Substitutions in a minibinder against UPF0250 protein M301_2609

The target was UPF0250 protein M301_2609, from Pseudomonadota.

Target sequence: MADIEPHTAPPLIDFPTDFPIKVMGNTESQFPETVILLIQTIVPTFNPENIESRISSSGKYTSLTCTVRVESQVQLDDIYRLISAHPLVKFAL

Starting binder sequence: MTLKELLKFFKKHKRDSERLAKKAKAGGGTPADKKELKRLVAFTMRLYAIYVRLAKKASTAEEIRLVKEIDDILEDIMDILDSIGDEHFN

Computed backbone of the complex, before any changes:
């Protein structure tokens, strides 16, 4: 049961699409750069300028909204799987 | 499904997540509570995909306001979920 991915979306998405992936991690300088590199592993053309960042209400966490051009459900799932597995990432939505 | 309906569901999920997180942090988290939290997360992820589709089409002032409110609630849910881990459940 360790392979359950709660962020798997139902097949309501028409691909290709610009999908805003939300990623939460501790507020630190390496976190955004790491997320960028992880996304670019799956989508090499991902433009870092398509990231919006917010500090959580507590100030402890940074939320990144990464708008990624995704071509298929398999690609989107791969991005979530890779991002969610990284130690700097608390979770992705 | 409408943005108003999504707002209602996300508000409920935030309240449920807050209740489970408070219980778990106080040492009262049970295996059933962990299962309920997993179900809430999965449901939130399904609603997020629907929300993204509707938010792209938002054009009226009311719709834009609802989108901003939902975005804030989603960030609150992310904060709540980040505050708890497996160690909080038996």
């Amino acid at each position: 049961m360790a392979d359950i991915e709660p962020h798997t979306a139902p097949p309501l998405i028409d691909f290709p699409t610009d999908f805003p992936i939300k990623v939460m991690g501790n507020t630190e300088s390496q976190f955004p750069e790491t997320v960028i590199l992880l996304i670019q592993t799956i989508v090499p053309t991902f433009n870092p300028e398509n990231i919006e960042s917010r500090i959580s209400s507590s100030g402890k966490y940074t939320s990144l909204t990464c708008t990624v051009r995704v071509e298929s459900q398999v690609q989107l799932d791969d991005i979530y799987r890779l991002i969610s597995a990284h130690p700097l990432v608390k979770f992705a939505l | 499904m409408t943005l108003k309906e999504l707002l209602k569901f996300f508000k409920k999920h935030k309240r449920d997540s807050e209740r489970l997180a408070k219980k778990a942090k106080a040492g009262g988290g049970t295996p059933a509570d962990k299962k309920e939290l997993k179900r809430l997360v999965a449901f939130t992820m399904r609603l997020y995909a629907i929300y993204v589709r509707l938010a792209k089409k938002a054009s009226t002032a009311e719709e834009i306001r609802l989108v901003k409110e939902i975005d804030d609630i989603l960030e609150d849910i992310m904060d709540i979920l980040d505050s708890i881990g497996d160690e909080h459940f038996n």

All structures and binding outcomes described here were predicted computationally, and none was measured in an experiment.

The first mutant carried L81I, in helix 3 of the binder. The starting design had no reliable placement on the target, so L81 had no assignable contacts. Predicted affinity was about the same, and the parent sequence was kept. Exchanging one aliphatic side chain for its isomer left the placement unresolved.

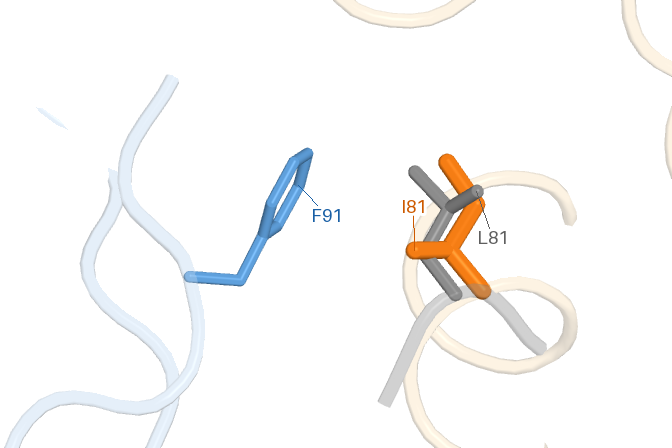
Binder substitution L81I is shown with the old side chain in gray, the new one in orange and target F91 in blue. Throughout, dashed lines are the polar contacts of just the one model drawn; the text goes by what most predictions agree on, which may be fewer bonds.

D72E lengthened an acidic side chain in helix 3 whose partners were likewise unknown. It made no appreciable difference to predicted affinity and was not retained. This mutant could not be placed with confidence either.

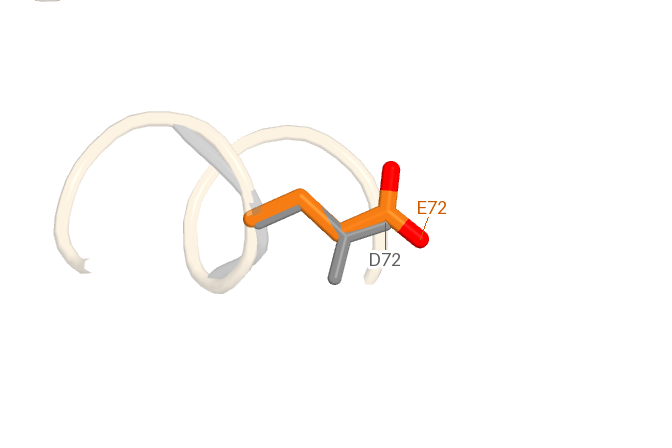
D72E is shown with the old binder laid onto the new pose and no target residue near enough to draw.

M78F replaced a helix 3 methionine, also without defined contacts, with an aromatic residue. Predicted affinity stayed level with the parent sequence, so methionine remained. F78 did settle against target K22, M24, S63 and L93, but these contacts did not explain the lack of a gain.

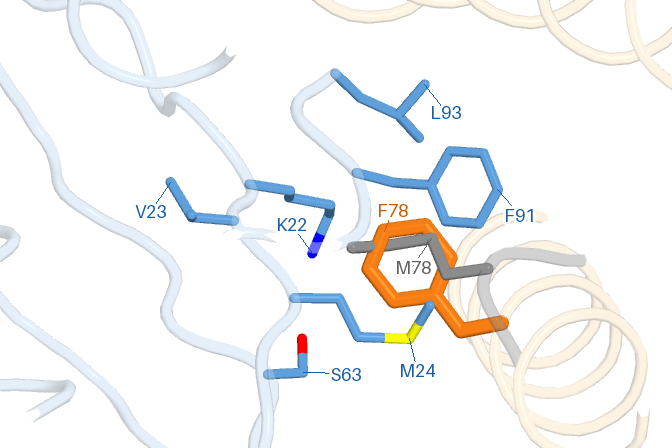
M78F is shown with target K22, V23, M24, S63, F91 and L93.

In helix 2, Y48V put a small branched side chain in place of a tyrosine whose contacts were uncertain. The mutant had lower predicted affinity and was set aside. With neither complex well defined, no particular interaction could be blamed.

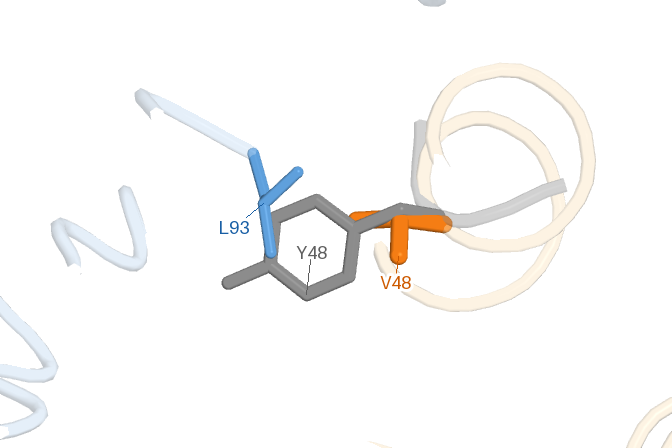
Y48V is shown near target L93, with the old binder laid onto the new pose.

Y48F removed only the hydroxyl from the same tyrosine. Predicted affinity was lower than for the parent sequence, and Y48 stayed. The binding mode remained uncertain, but the result suggested that an aromatic ring alone was not enough here.

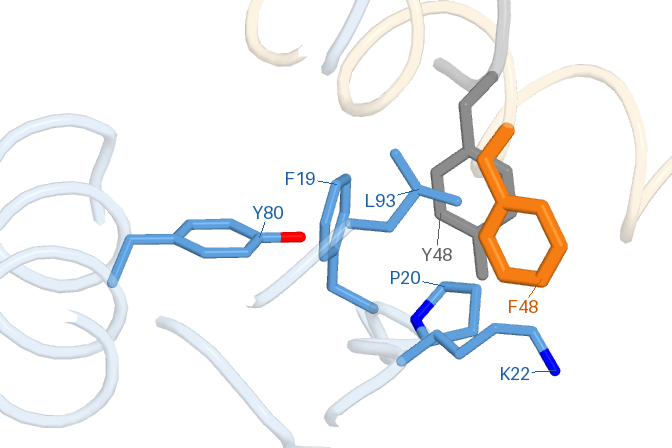
Y48F is shown with target F19, P20, K22, Y80 and L93.

M45K introduced a positive charge into helix 2, at a methionine with no assignable partners. Predicted affinity was higher, and this mutant became the parent sequence. The binder now had a defined position, with K45 lying against target Y80 and L93. Lysine may have suited the site because its hydrocarbon stem can pack while its amine stays in a polar environment, here near the target's C-terminus.

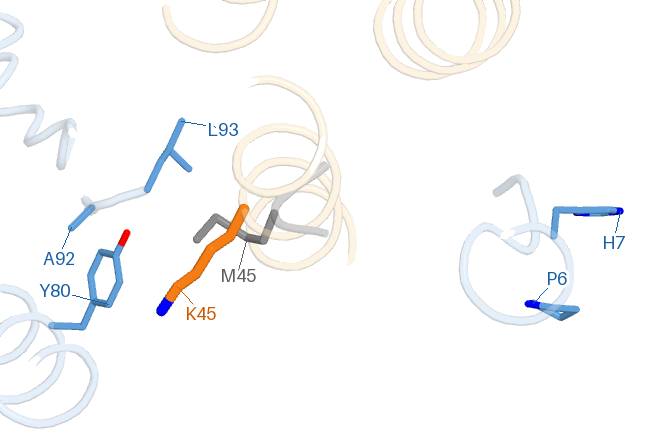
M45K is shown with target P6, H7, Y80, A92 and L93.

The next substitution was M78Y. In the new parent sequence, binder M78 nestled among target K22, M24, F91 and L93, all on strands. Tyrosine lowered predicted affinity and was rejected. The complex lost its defined arrangement. Since phenylalanine had been neutral, albeit in the starting background, the cost may have come from pushing a hydroxyl into a largely nonpolar site.

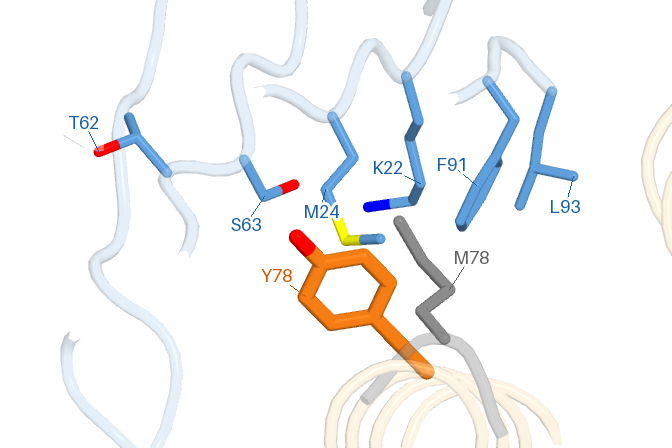
M78Y is shown with target K22, M24, T62, S63, F91 and L93.

V52M lengthened a helix 2 residue that rested on target P20. Predicted affinity came out lower, so valine was kept. The mutant had no dependable placement, possibly because the longer side chain did not fit where the helix passed close to the proline.

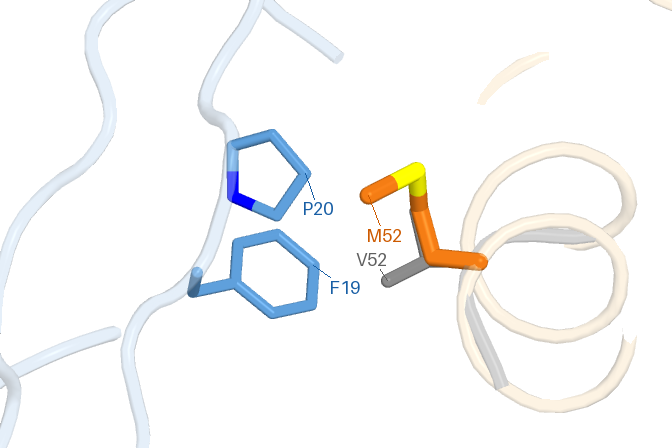
V52M is shown with target F19 and P20, the mutant laid onto the earlier design's pose.

Y48I returned to the binder tyrosine, which now contacted target P20, K22 and L93 and hydrogen-bonded to the backbone of P20. Predicted affinity was far lower, and the parent sequence stood. No reliable complex was obtained. Isoleucine, valine and phenylalanine all lack a side-chain hydrogen-bond donor, a plausible common reason for their results, and the first two also give up the ring's broad packing surface.

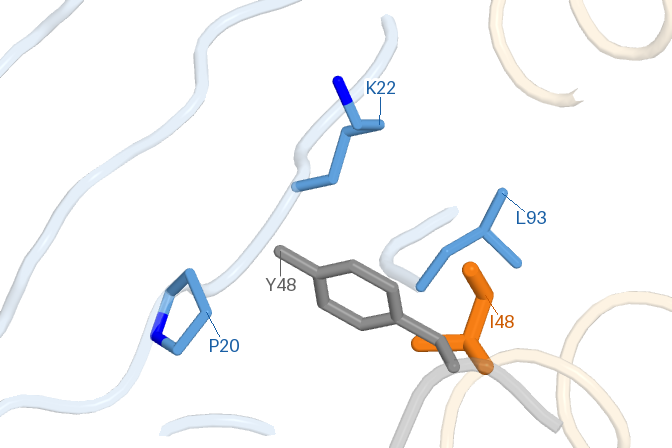
Y48I is shown with target P20, K22 and L93.

K45W placed a bulky indole where the binder lysine had touched target Y80 and L93. This gave much lower predicted affinity and was discarded. The binder's position again became uncertain. Taken with the original methionine, the result suggested that this site preferred a slender, charged side chain to a hydrophobic one.

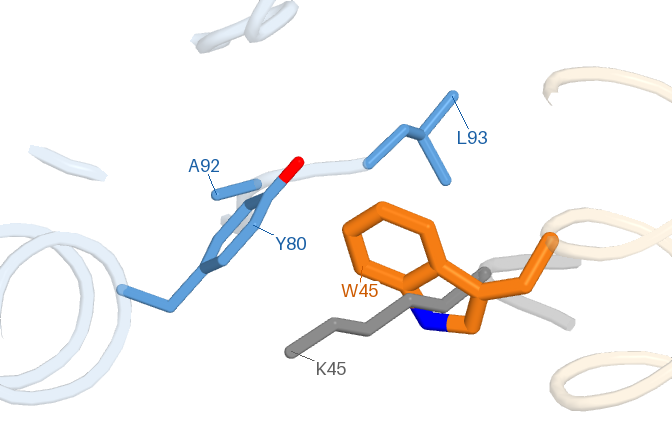
K45W is shown with target Y80, A92 and L93.

D79E added one methylene to a helix 3 aspartate that only grazed S56 and S57 in a target loop. Predicted affinity was far higher, and D79E joined M45K in the parent sequence. E79 reached target Y61, and contacts shifted along the helix. Binder D71 and D72 gained salt bridges to target K22 and R54, respectively, and binder L74 met target L93. Meanwhile, binder E75 lost its salt bridge to target R54, and binder D82 lost its packing against target Y61 and F91. The extra reach probably let helix 3 seat differently, so the benefit may have been spread over several residues.

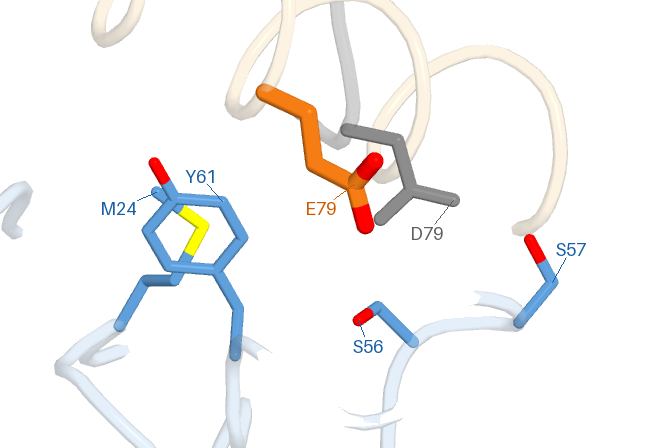
D79E is shown with target M24, S56, S57 and Y61.

V41K changed a helix 2 valine that lay against target F91. The mutant showed higher predicted affinity and was carried forward. K41 kept the contact with F91, binder T44 now touched that ring too, and binder K45 regained a contact with target Y80 that had lapsed. The lysine stem apparently could cover the ring with its charge left exposed, perhaps allowing helix 2 to sit more closely.

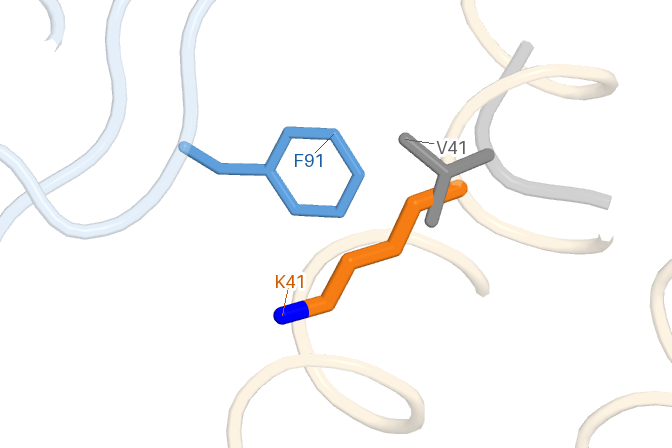
V41K is shown beside target F91.

L81E put a carboxylate at a helix 3 leucine that by now also contacted target F91. Predicted affinity fell far below that of the parent sequence, which kept its leucine. E81 still touched F91, while binder R53 lost a hydrogen bond to the backbone of target L12. A charge was probably costly in this nonpolar setting, consistent with the earlier tolerance of isoleucine.

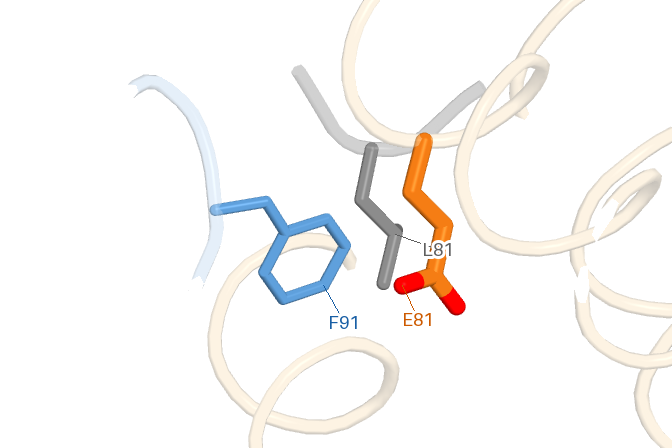
L81E is shown beside target F91.

M78W enlarged the binder methionine lying among target K22, M24, F91 and L93. The result was a much lower predicted affinity, and the substitution was dropped. Tryptophan touched the same residues, but binder T44, K45 and I50 lost their respective contacts with target F91, Y80 and P11. The indole may have wedged helix 2 away from the target. The site seemed to accept methionine or phenylalanine, but neither of the larger aromatics.

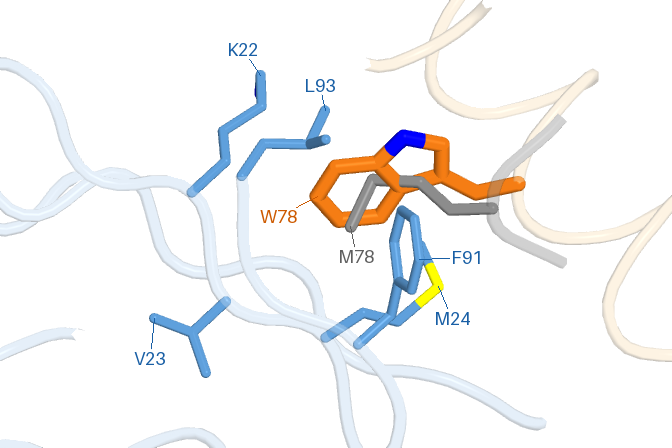
M78W is shown with target K22, V23, M24, F91 and L93.

D76E extended a helix 3 aspartate that had no consistent contact with the target. Predicted affinity was essentially unchanged, and the parent sequence stayed as it was. Glutamate found no lasting partner either, which probably explained the indifference, although binder Y48 lost contact with target F19 and binder R53 lost its hydrogen bond to the target L12 backbone.

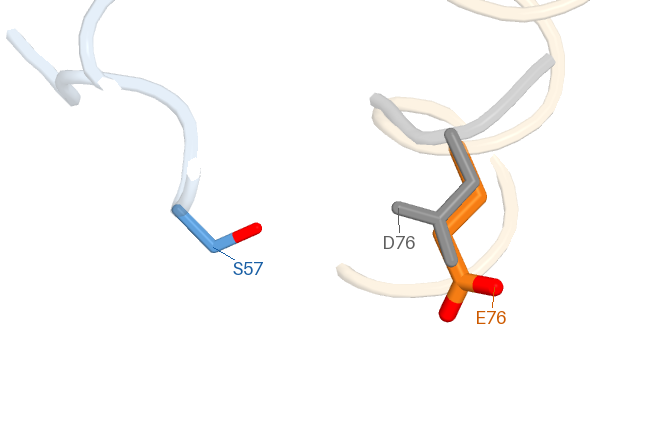
D76E is shown near target S57.

D82V made a helix 3 position nonpolar. The aspartate had lain against target M24, Y61 and K90 and hydrogen-bonded to Y61. Predicted affinity was higher with valine, and the substitution was kept. V82 gave up the hydrogen bond but held those neighbors and added target F91. Elsewhere, binder F43 met target M1, and binder E79 gained hydrogen bonds to the backbone of target S57 and S58. Binder R53 lost its bond to target L12, and binder L81 no longer touched target F91. Valine likely matched this mostly hydrophobic patch better than a partly buried carboxylate had.

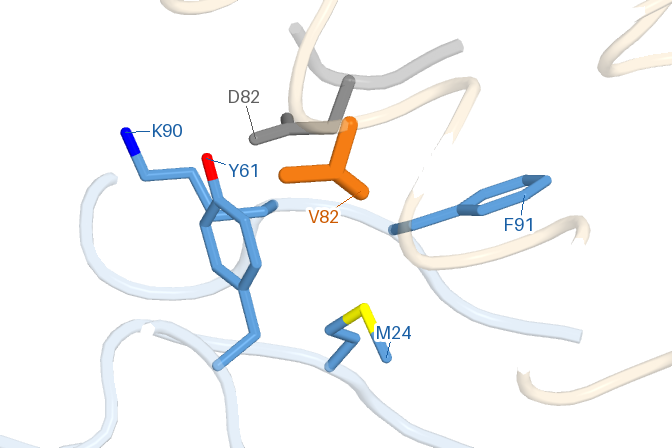
D82V is shown with target M24, Y61, K90 and F91.

The best design overall combined V41K, M45K, D79E and D82V. Its predicted affinity was far higher than that of the starting design, and its interface was modelled with confidence.

Final binder sequence: MTLKELLKFFKKHKRDSERLAKKAKAGGGTPADKKELKRLKAFTKRLYAIYVRLAKKASTAEEIRLVKEIDDILEDIMEILVSIGDEHFN

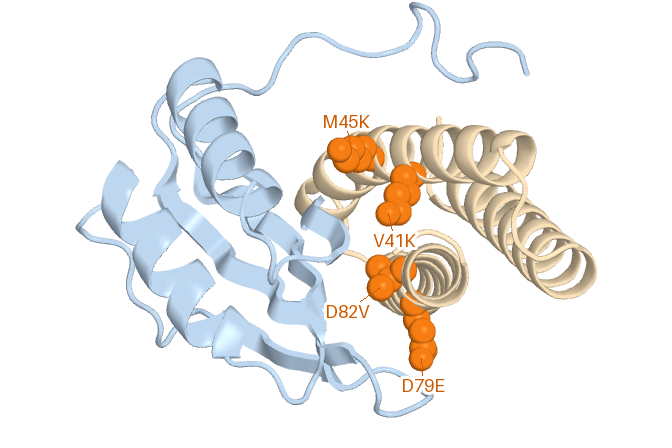
The whole final complex is shown with the target in pale blue, the binder in pale orange and the side chains that differ from the start as orange spheres.

Overall, the predictions favored a binder that laid helices 2 and 3 across the target's strands and covered target M24, F91 and L93. On helix 2, they favored tyrosine at position 48, for both packing and a hydrogen bond to the target P20 backbone, and a compact valine at 52 against target F19 and P20. Lysines suited positions 41 and 45, beside target F91 and L93. On helix 3, the favored side chains were a flexible, nonpolar methionine at 78 and a small hydrophobic residue at 82, with a glutamate at 79 long enough to reach target Y61 and the S56 to S58 loop.

Acidic residues bordered this core in the final model: binder D71, D72 and E75 formed salt bridges with the target's K22 and R54 patch, and binder D86 paired with target K90, although the individual value of these pairs was not established. The predictions disfavored replacing binder Y48, even with phenylalanine, and argued against tyrosine or tryptophan at 78, tryptophan at 45, methionine at 52 and a negative charge at 81.